# Mutating a nanobody against Neisseria RdgC

The starting design was a 124-residue nanobody modelled against a largely helical surface of RdgC, a recombination-associated protein from Neisseria.

Target sequence: TQLGLVWREQIAFILTQDFTLKRIQYLDVLQEEAESNGDDAAGLAFASQILMAESVSTMLEELVTYLGGWEQE

Starting nanobody: QVQLQQSGGGLVQAGGSLRLSCAASGRTSNLKTMGWFRQAPGKEREFVGGIRLSDGSTTYADSVRGRFTISRDDAKATVYLQMNSLKPEDTAVYYCATGYIEPIFLLELYYAIWGQGTQVTVSS

Co-folded model of the target and the binder:
């Protein structure tokens, strides 16, 4: 393996983060609906799913940075 | 749902200053970042700067660093772009955007919701 991402890994990162962003956006809608309906248990469950998705995104970003990232000299 | 309302912009002479505003309305509790992008005619949209909402830290593109400053007013849910020492190459439509993932790269993929854009024109 070399410093920096190759083309296929850059595409995979972009697609994975795009999916994650859209998933969090959708979960935010569901959390809002649950809270407006007074369903605290559902609201907390959606909030937990958002936190898990954010953690996955962060770990992926840390991995990409370790492999040399987008930022090349 | 989140909506972004942009204001500011206009025509200014080179060397002048403008301040752009981006007010968020709706559900903002899960937002992680606000960013500014610009698109000059015939060019791809480019990152200008961004602010991490958790701690207020800012990042800028090299072309604007030292001239542009991002700030926020949490009470108004508003982010500002202060543009100083403007140059003709800063002429573009400026967009604010927000997203649900904290960015560490200067990529559009982090931003889910976009403002409508405002024209900034810098005359020589």
């Amino acid at each position: 393996t070399q410093l920096g991402l190759v083309w296929r890994e850059q595409i995979a990162f972009i697609l994975t983060q795009d999916f994650t962003l859209k998933r969090i956006q959708y979960l935010d809608v569901l959390q809002e609906e649950a809270e407006s309906n007074g369903d605290d248990a559902a609201g907390l469950a959606f909030a937990s799913q958002i936190l898990m998705a954010e953690s996955v995104s962060t770990m992926l970003e840390e991995l990409v940075t370790y492999l040399g990232g987008w930022e090349q000299e | 749902q989140v909506q972004l309302q942009q204001s500011g912009g206009g025509l200014v002479q080179a060397g002048g200053s403008l301040r752009l505003s981006c007010a968020a309305s709706g559900r903002t509790s899960n937002l992680k970042t606000m960013g500014w992008f610009r698109q000059a005619p015939g060019k791809e949209r480019e990152f200008v700067g961004g602010i991490r909402l958790s701690d207020g830290s800012t990042t800028y593109a090299d072309s604007v660093r030292g001239r542009f400053t991002i700030s926020r007013d949490d009470a108004k849910a508003t982010v500002y772009l202060q543009m100083n020492s403007l140059k003709p190459e800063d002429t573009a439509v400026y967009y604010c955007a927000t997203g649900y993932i904290e960015p560490i790269f200067l990529l559009e993929l982090y931003y889910a919701i976009w403002g409508q854009g405002t024209q900034v024109t810098v005359s020589s």

Its CDR1 loop faced acidic target residues including Asp28, Glu35 and Glu54, while CDR3 lay across target Leu21, Glu61 and a hydrophobic patch of Phe13, Val64 and Trp70. Numbering is sequential along each chain, with no antibody scheme. Every structure and outcome here is a computational prediction, not an experimental measurement.

## 1. Asn30Leu

In CDR1, Asn30 hydrogen-bonded to target Asp28 and Gln31. The leucine mutant was predicted to bind far worse than the starting design, and had no reliable pose. Leucine cannot make those bonds, which probably explains the loss.

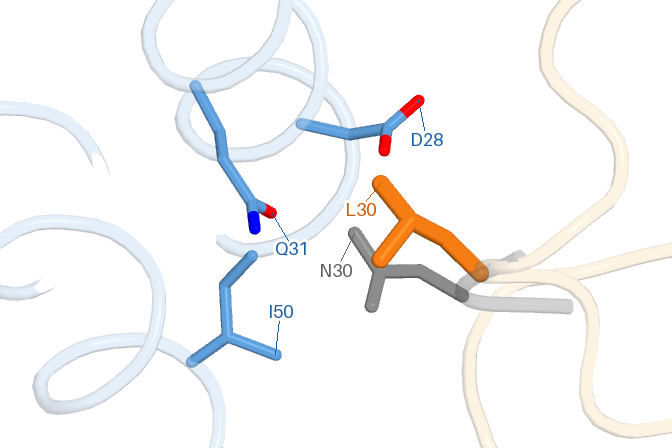
Asn30Leu overlaid on the earlier pose, with the old side chain gray, the new one orange, and target Asp28, Gln31 and Ile50 blue. Each close-up shows one of several predicted models, with close polar atoms joined by dashes; the description keeps to bonds found in a majority of the models.

## 2. Leu109Val and Tyr111Phe

In CDR3, Leu109 rested against target Ile14 and Gln17, while Tyr111 grazed target Leu21. Against the current lead, this mutant's predicted binding was far inferior. No convincing pose emerged, and neither mutation can be blamed individually.

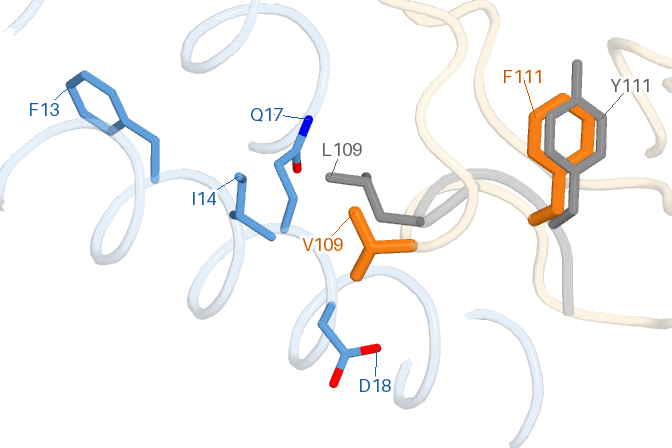
Leu109Val and Tyr111Phe with target Phe13, Ile14, Gln17 and Asp18.

## 3. Gly99Leu

Gly99 in CDR3 had no consistent target contact. Following its change to leucine, predicted binding fell sharply, and the nanobody's placement became uncertain. Lost contacts cannot explain this; the loop may need glycine's small size or flexibility.

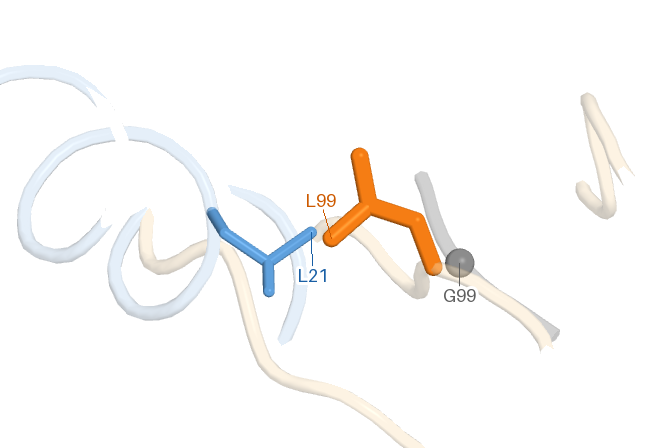
Gly99Leu overlaid on the earlier pose, near target Leu21.

## 4. Ile104Val and Leu109Trp

CDR3's Ile104 leaned on target Glu61, and its Leu109 on target Ile14 and Gln17. Shrinking the first while enlarging the second badly hurt modelled binding. No dependable pose remained, perhaps because one or both shapes fitted poorly.

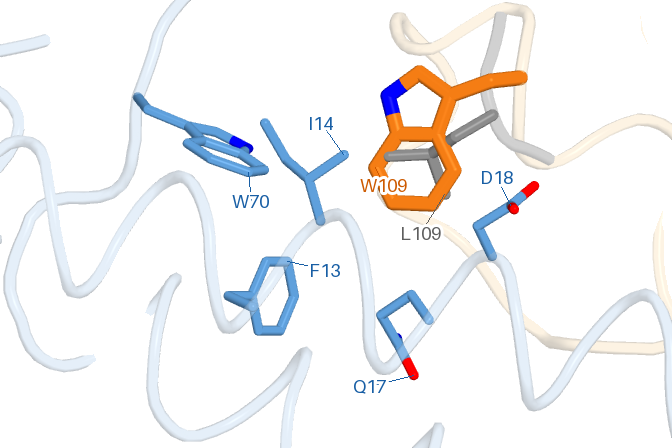
Leu109Trp with target Phe13, Ile14, Gln17 and Trp70.

## 5. Gly99Asn

This mutation put a polar side chain at the nanobody's Gly99, which lacked a steady target partner. The mutant fell far short of the current lead in predicted binding and had no settled pose. Since leucine fared similarly, size or backbone geometry probably mattered more than polarity.

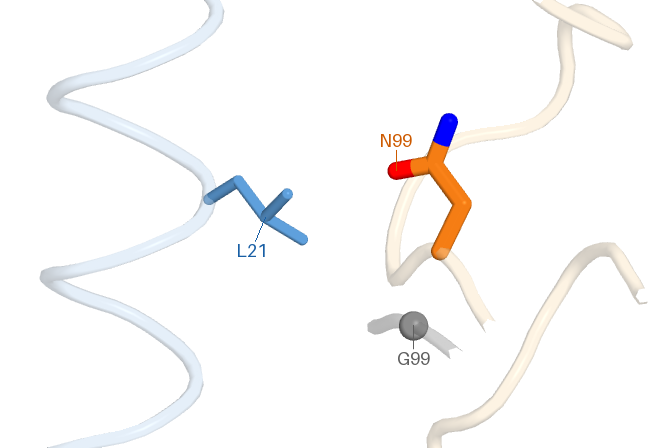
Gly99Asn near target Leu21.

## 6. Tyr100Leu and Tyr111His

CDR3's Tyr100 lay against target Leu21, Ile24, Gln25 and Asp28, while its Tyr111 brushed Leu21. Compared with the current lead, computed binding was much weaker, with no trustworthy pose. Losing the ring at position 100 is a plausible cause, but the mutations were not separated.

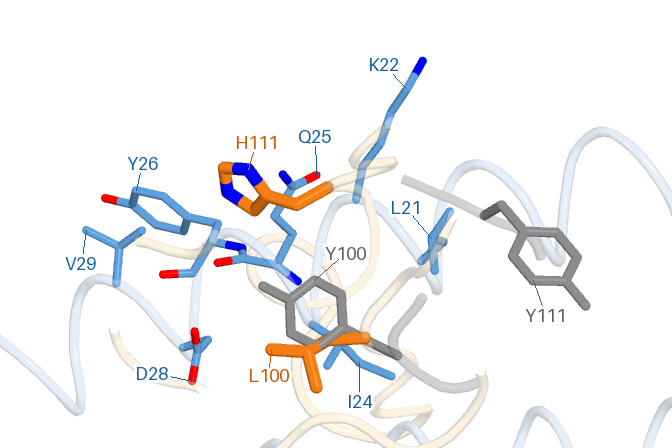
Tyr100Leu and Tyr111His overlaid on the earlier pose, with target Leu21, Ile24, Gln25 and Asp28.

## 7. Arg27His

Arg27 in CDR1 formed salt bridges with target Asp28 and Glu35, hydrogen-bonded to Gln31 and packed against Glu32. With histidine there, predicted binding was enhanced, and this mutant became the current lead.

His27 hydrogen-bonded to target Asp28 and Glu35 and kept the packing. The compact polar ring may suit this helix better than a long, flexible arginine. CDR3 contacts shifted too: Ile101 traded target Thr20 for Glu54, Tyr110 reached target Leu21, and Leu107 and Ala112 left target Trp70 and Leu21, respectively.

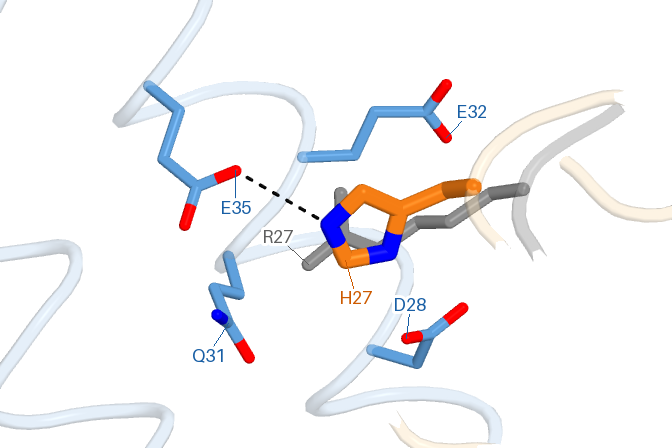
Arg27His with target Asp28, Gln31, Glu32 and Glu35.

## 8. Asn30Ser

Serine replaced the CDR1 asparagine that hydrogen-bonded to target Asp28 and Gln31. The mutation severely hurt predicted binding and left no reliable pose. Although polar, serine may be too short to bridge the same partners.

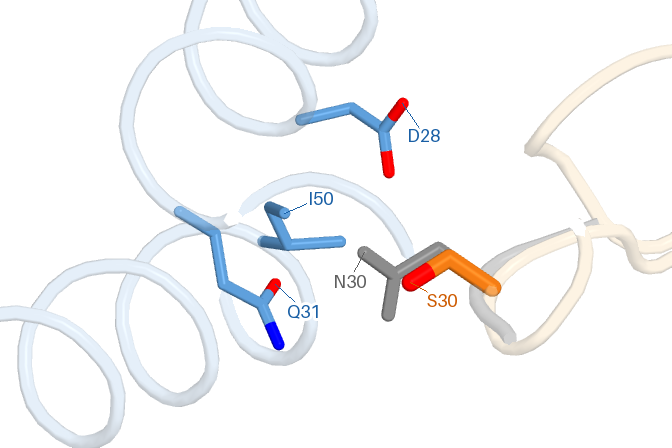
Asn30Ser overlaid on the earlier pose, with target Asp28, Gln31 and Ile50.

## 9. Ser29Tyr

Ser29 in CDR1 only skimmed target Gln31. The tyrosine mutant roughly matched the current lead in predicted binding and was not kept. Tyr29 grazed target Glu35, suggesting a peripheral position with room to spare. In CDR3, Leu107 regained target Trp70 while Tyr110 lost target Leu21.

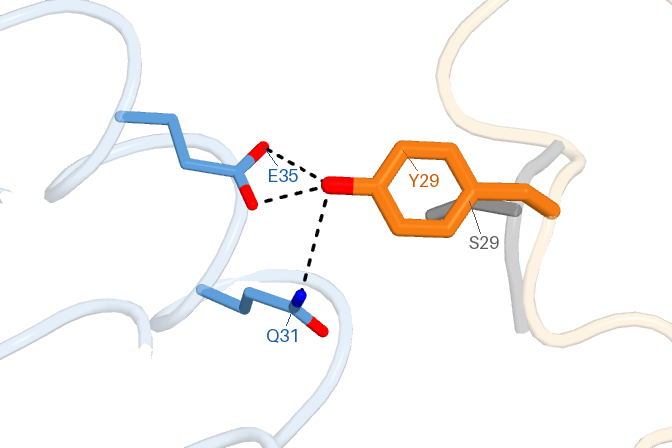
Ser29Tyr with target Gln31 and Glu35.

## 10. Asn30Leu and Ile104Leu

The nanobody's Asn30 bonded to target Asp28 and Gln31, while its Ile104 met target Glu61 through packing and a backbone hydrogen bond. Set against the current lead, predicted binding was far poorer, with no clear pose. Asn30Leu had already been damaging alone, so this says little about Ile104Leu.

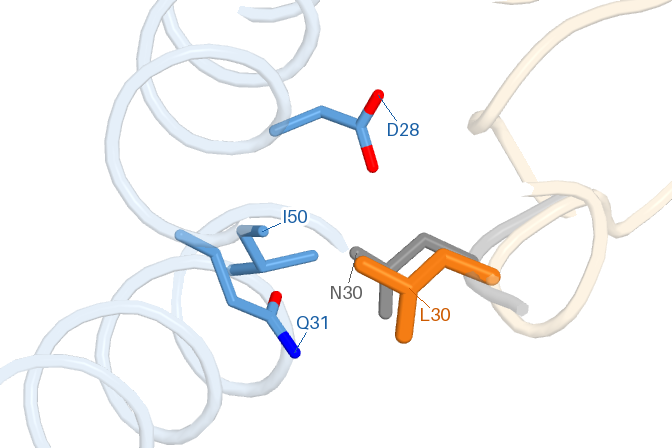
Asn30Leu overlaid on the earlier pose, with target Asp28, Gln31 and Ile50.

## 11. Asn30Asp

Here a carboxylate replaced the CDR1 amide that bonded to target Asp28 and Gln31. Following the swap, modelled binding was greatly reduced and the pose was uncertain. Aspartate keeps the shape but loses the hydrogen-bond donor, and its charge probably repels target Asp28.

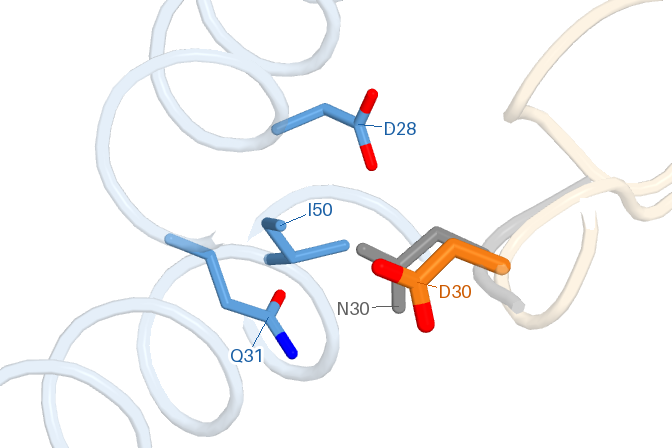
Asn30Asp overlaid on the earlier pose, with target Asp28, Gln31 and Ile50.

## 12. Pro103Thr

Pro103 in CDR3 lightly touched target Glu61. Changing it to threonine hurt predicted binding. Thr103 grazed target Thr58 and the loop's Leu109 gained target Asp18, but its Ile101, Ile104 and Phe105 lost packing against target Ser57, Glu61 and Phe13, respectively. Proline's rigidity may hold those neighbors in place.

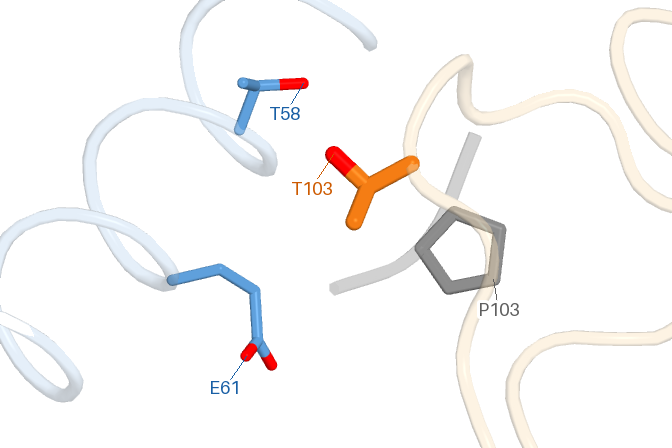
Pro103Thr with target Thr58 and Glu61.

## 13. Ile101Thr and Glu102Asp

In CDR3, Ile101 contacted target Leu21, Glu54 and Ser57, while Glu102 brushed target Glu61. The double mutant outperformed the current lead in predicted binding and replaced it.

Thr101 kept target Leu21 and Glu54, Asp102 had no stable contact, and the loop's Leu109 lost target Gln17. Threonine may suit this partly polar spot, or the shorter acid may ease repulsion from target Glu61. Neither mutation was tried alone.

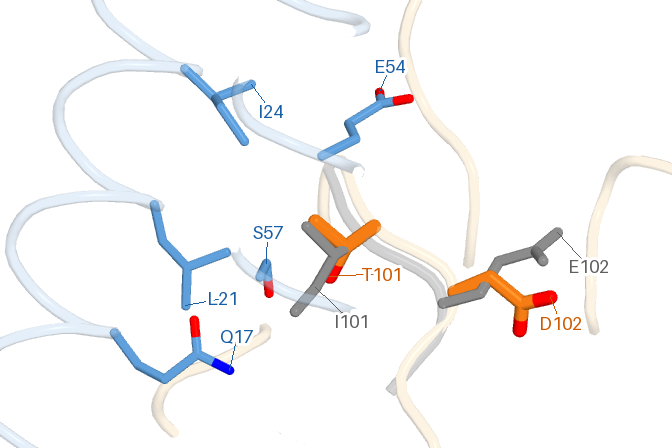
Ile101Thr and Glu102Asp with target Leu21, Glu54 and Ser57.

## 14. Pro103Thr in the current lead

The nanobody's Pro103, now following Thr101 and Asp102, still grazed target Glu61. Against this lead, the threonine mutant's predicted binding was far inferior.

Thr103 had no steady partner. The loop's Leu109 again gained target Asp18, but Thr101 left target Leu21 and Glu54, and Ile104 lost its backbone bond to target Glu61. This again suggests that proline shapes the loop.

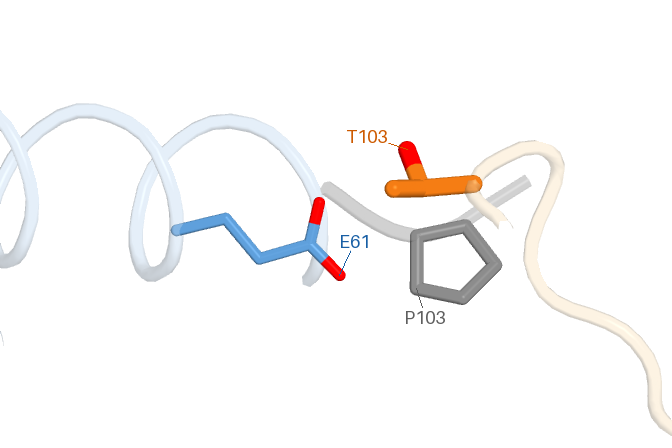
Pro103Thr near target Glu61.

## 15. Phe105Trp and Leu106Ile

CDR3's Phe105 nestled among target Phe13, Val64, Trp70 and Glu61, bonding to the last through its backbone. Neighboring Leu106 skimmed target Gln72. After both mutations, computed binding dropped steeply.

Neither new residue held a target contact. The nanobody's Tyr110 lost packing against target Glu61, though its Ala112 gained target Gln25. Tryptophan may fit the patch poorly, but Leu106Ile could also have contributed.

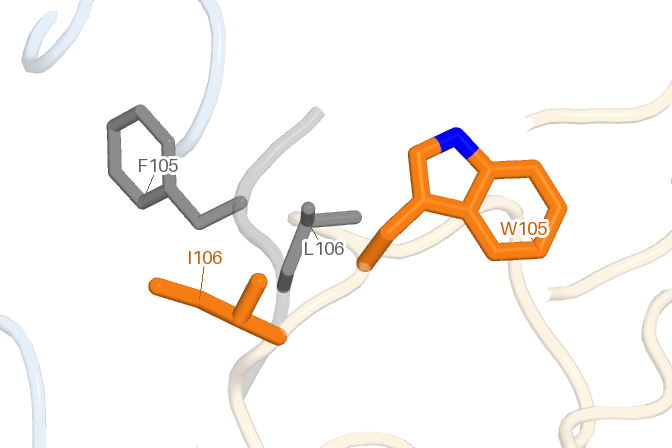
Phe105Trp and Leu106Ile, with the old binder overlaid on the new pose.

## 16. Tyr100Phe

Tyr100 in CDR3 packed against target Ile24, Gln25 and Asp28, and hydrogen-bonded to Asp28. Removing its hydroxyl greatly hurt predicted binding.

Phe100 kept the packing but lost the bond. Further along, Ile104 and Phe105 lost their backbone bonds to target Glu61, and Phe105 left target Phe13. The hydroxyl may help position the whole loop.

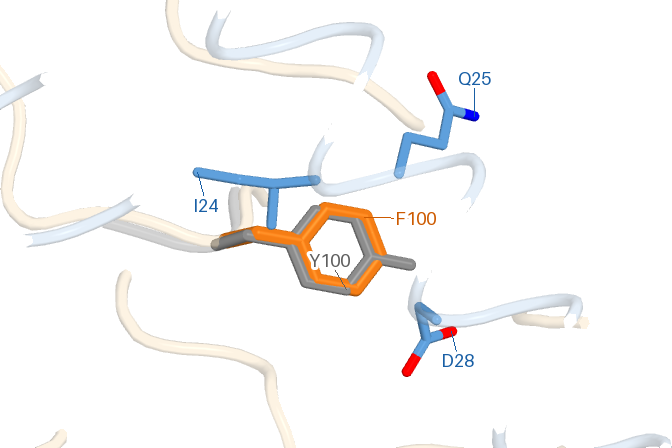
Tyr100Phe with target Ile24, Gln25 and Asp28.

## 17. Asn30Gln

This mutation added a carbon to the CDR1 side chain that bonded to target Asp28 and Gln31. The mutant was predicted to bind far worse than the current lead and could not be placed reliably. Taken with leucine, serine and aspartate, this suggests that the site needs both asparagine's amide and its length.

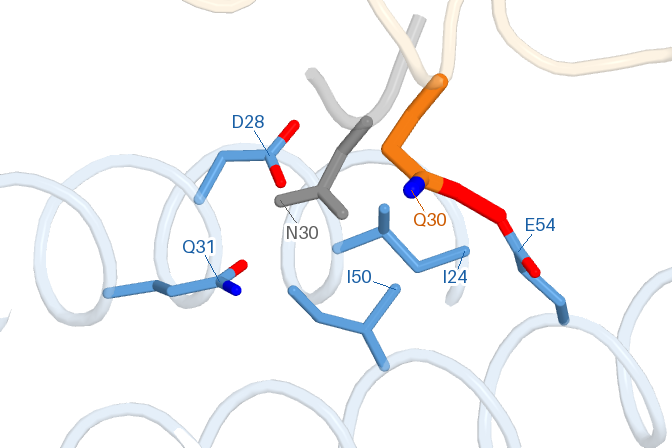
Asn30Gln with target Asp28, Gln31, Ile50 and Glu54.

## 18. Phe105Ile

Isoleucine replaced the CDR3 ring that sat against target Phe13, Glu61, Val64 and Trp70. Compared with the current lead, predicted binding was much weaker.

Ile105 made no lasting contact. The loop's Ile104 lost its backbone bond to target Glu61, and its Leu109 traded target Ile14 for Gln17. The patch seems to need phenylalanine's shape as well as its hydrophobicity.

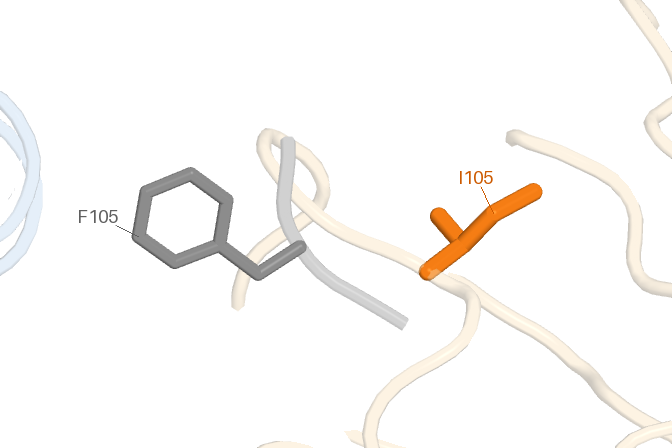
Phe105Ile, with the old binder overlaid on the new pose.

## The final design

The best design was mutant 13, carrying Arg27His, Ile101Thr and Glu102Asp. It was predicted to bind far better than the start, with moderate confidence in the modelled interface.

Final sequence: QVQLQQSGGGLVQAGGSLRLSCAASGHTSNLKTMGWFRQAPGKEREFVGGIRLSDGSTTYADSVRGRFTISRDDAKATVYLQMNSLKPEDTAVYYCATGYTDPIFLLELYYAIWGQGTQVTVSS

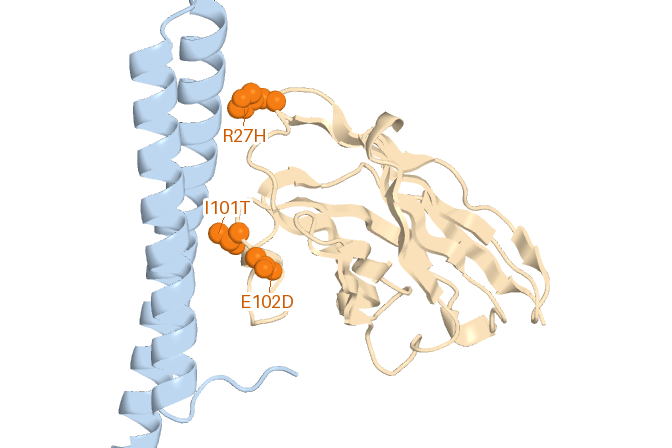
The final complex, with the target pale blue, the nanobody pale orange and the mutated side chains as orange spheres.

## What this target wants

In CDR1, the predictions favor compact hydrogen-bonding residues: His27 facing target Asp28 and Glu35, and Asn30 bridging target Asp28 and Gln31. Lys32, never mutated, added a salt bridge to target Glu54.

In CDR3, they favor Tyr100 with its hydroxyl on target Asp28, Thr101 and Asp102 as a pair, and Phe105 in the hydrophobic patch. The nanobody's Tyr110 and the backbone of its Ile104 and Phe105 held target Glu61, while its Leu109 covered target Ile14 and Leu21.

The predictions argue against replacing the nanobody's Gly99 or Pro103, which probably shape the loop despite making little contact. They also disfavor even conservative swaps at its Asn30, Tyr100 and Phe105.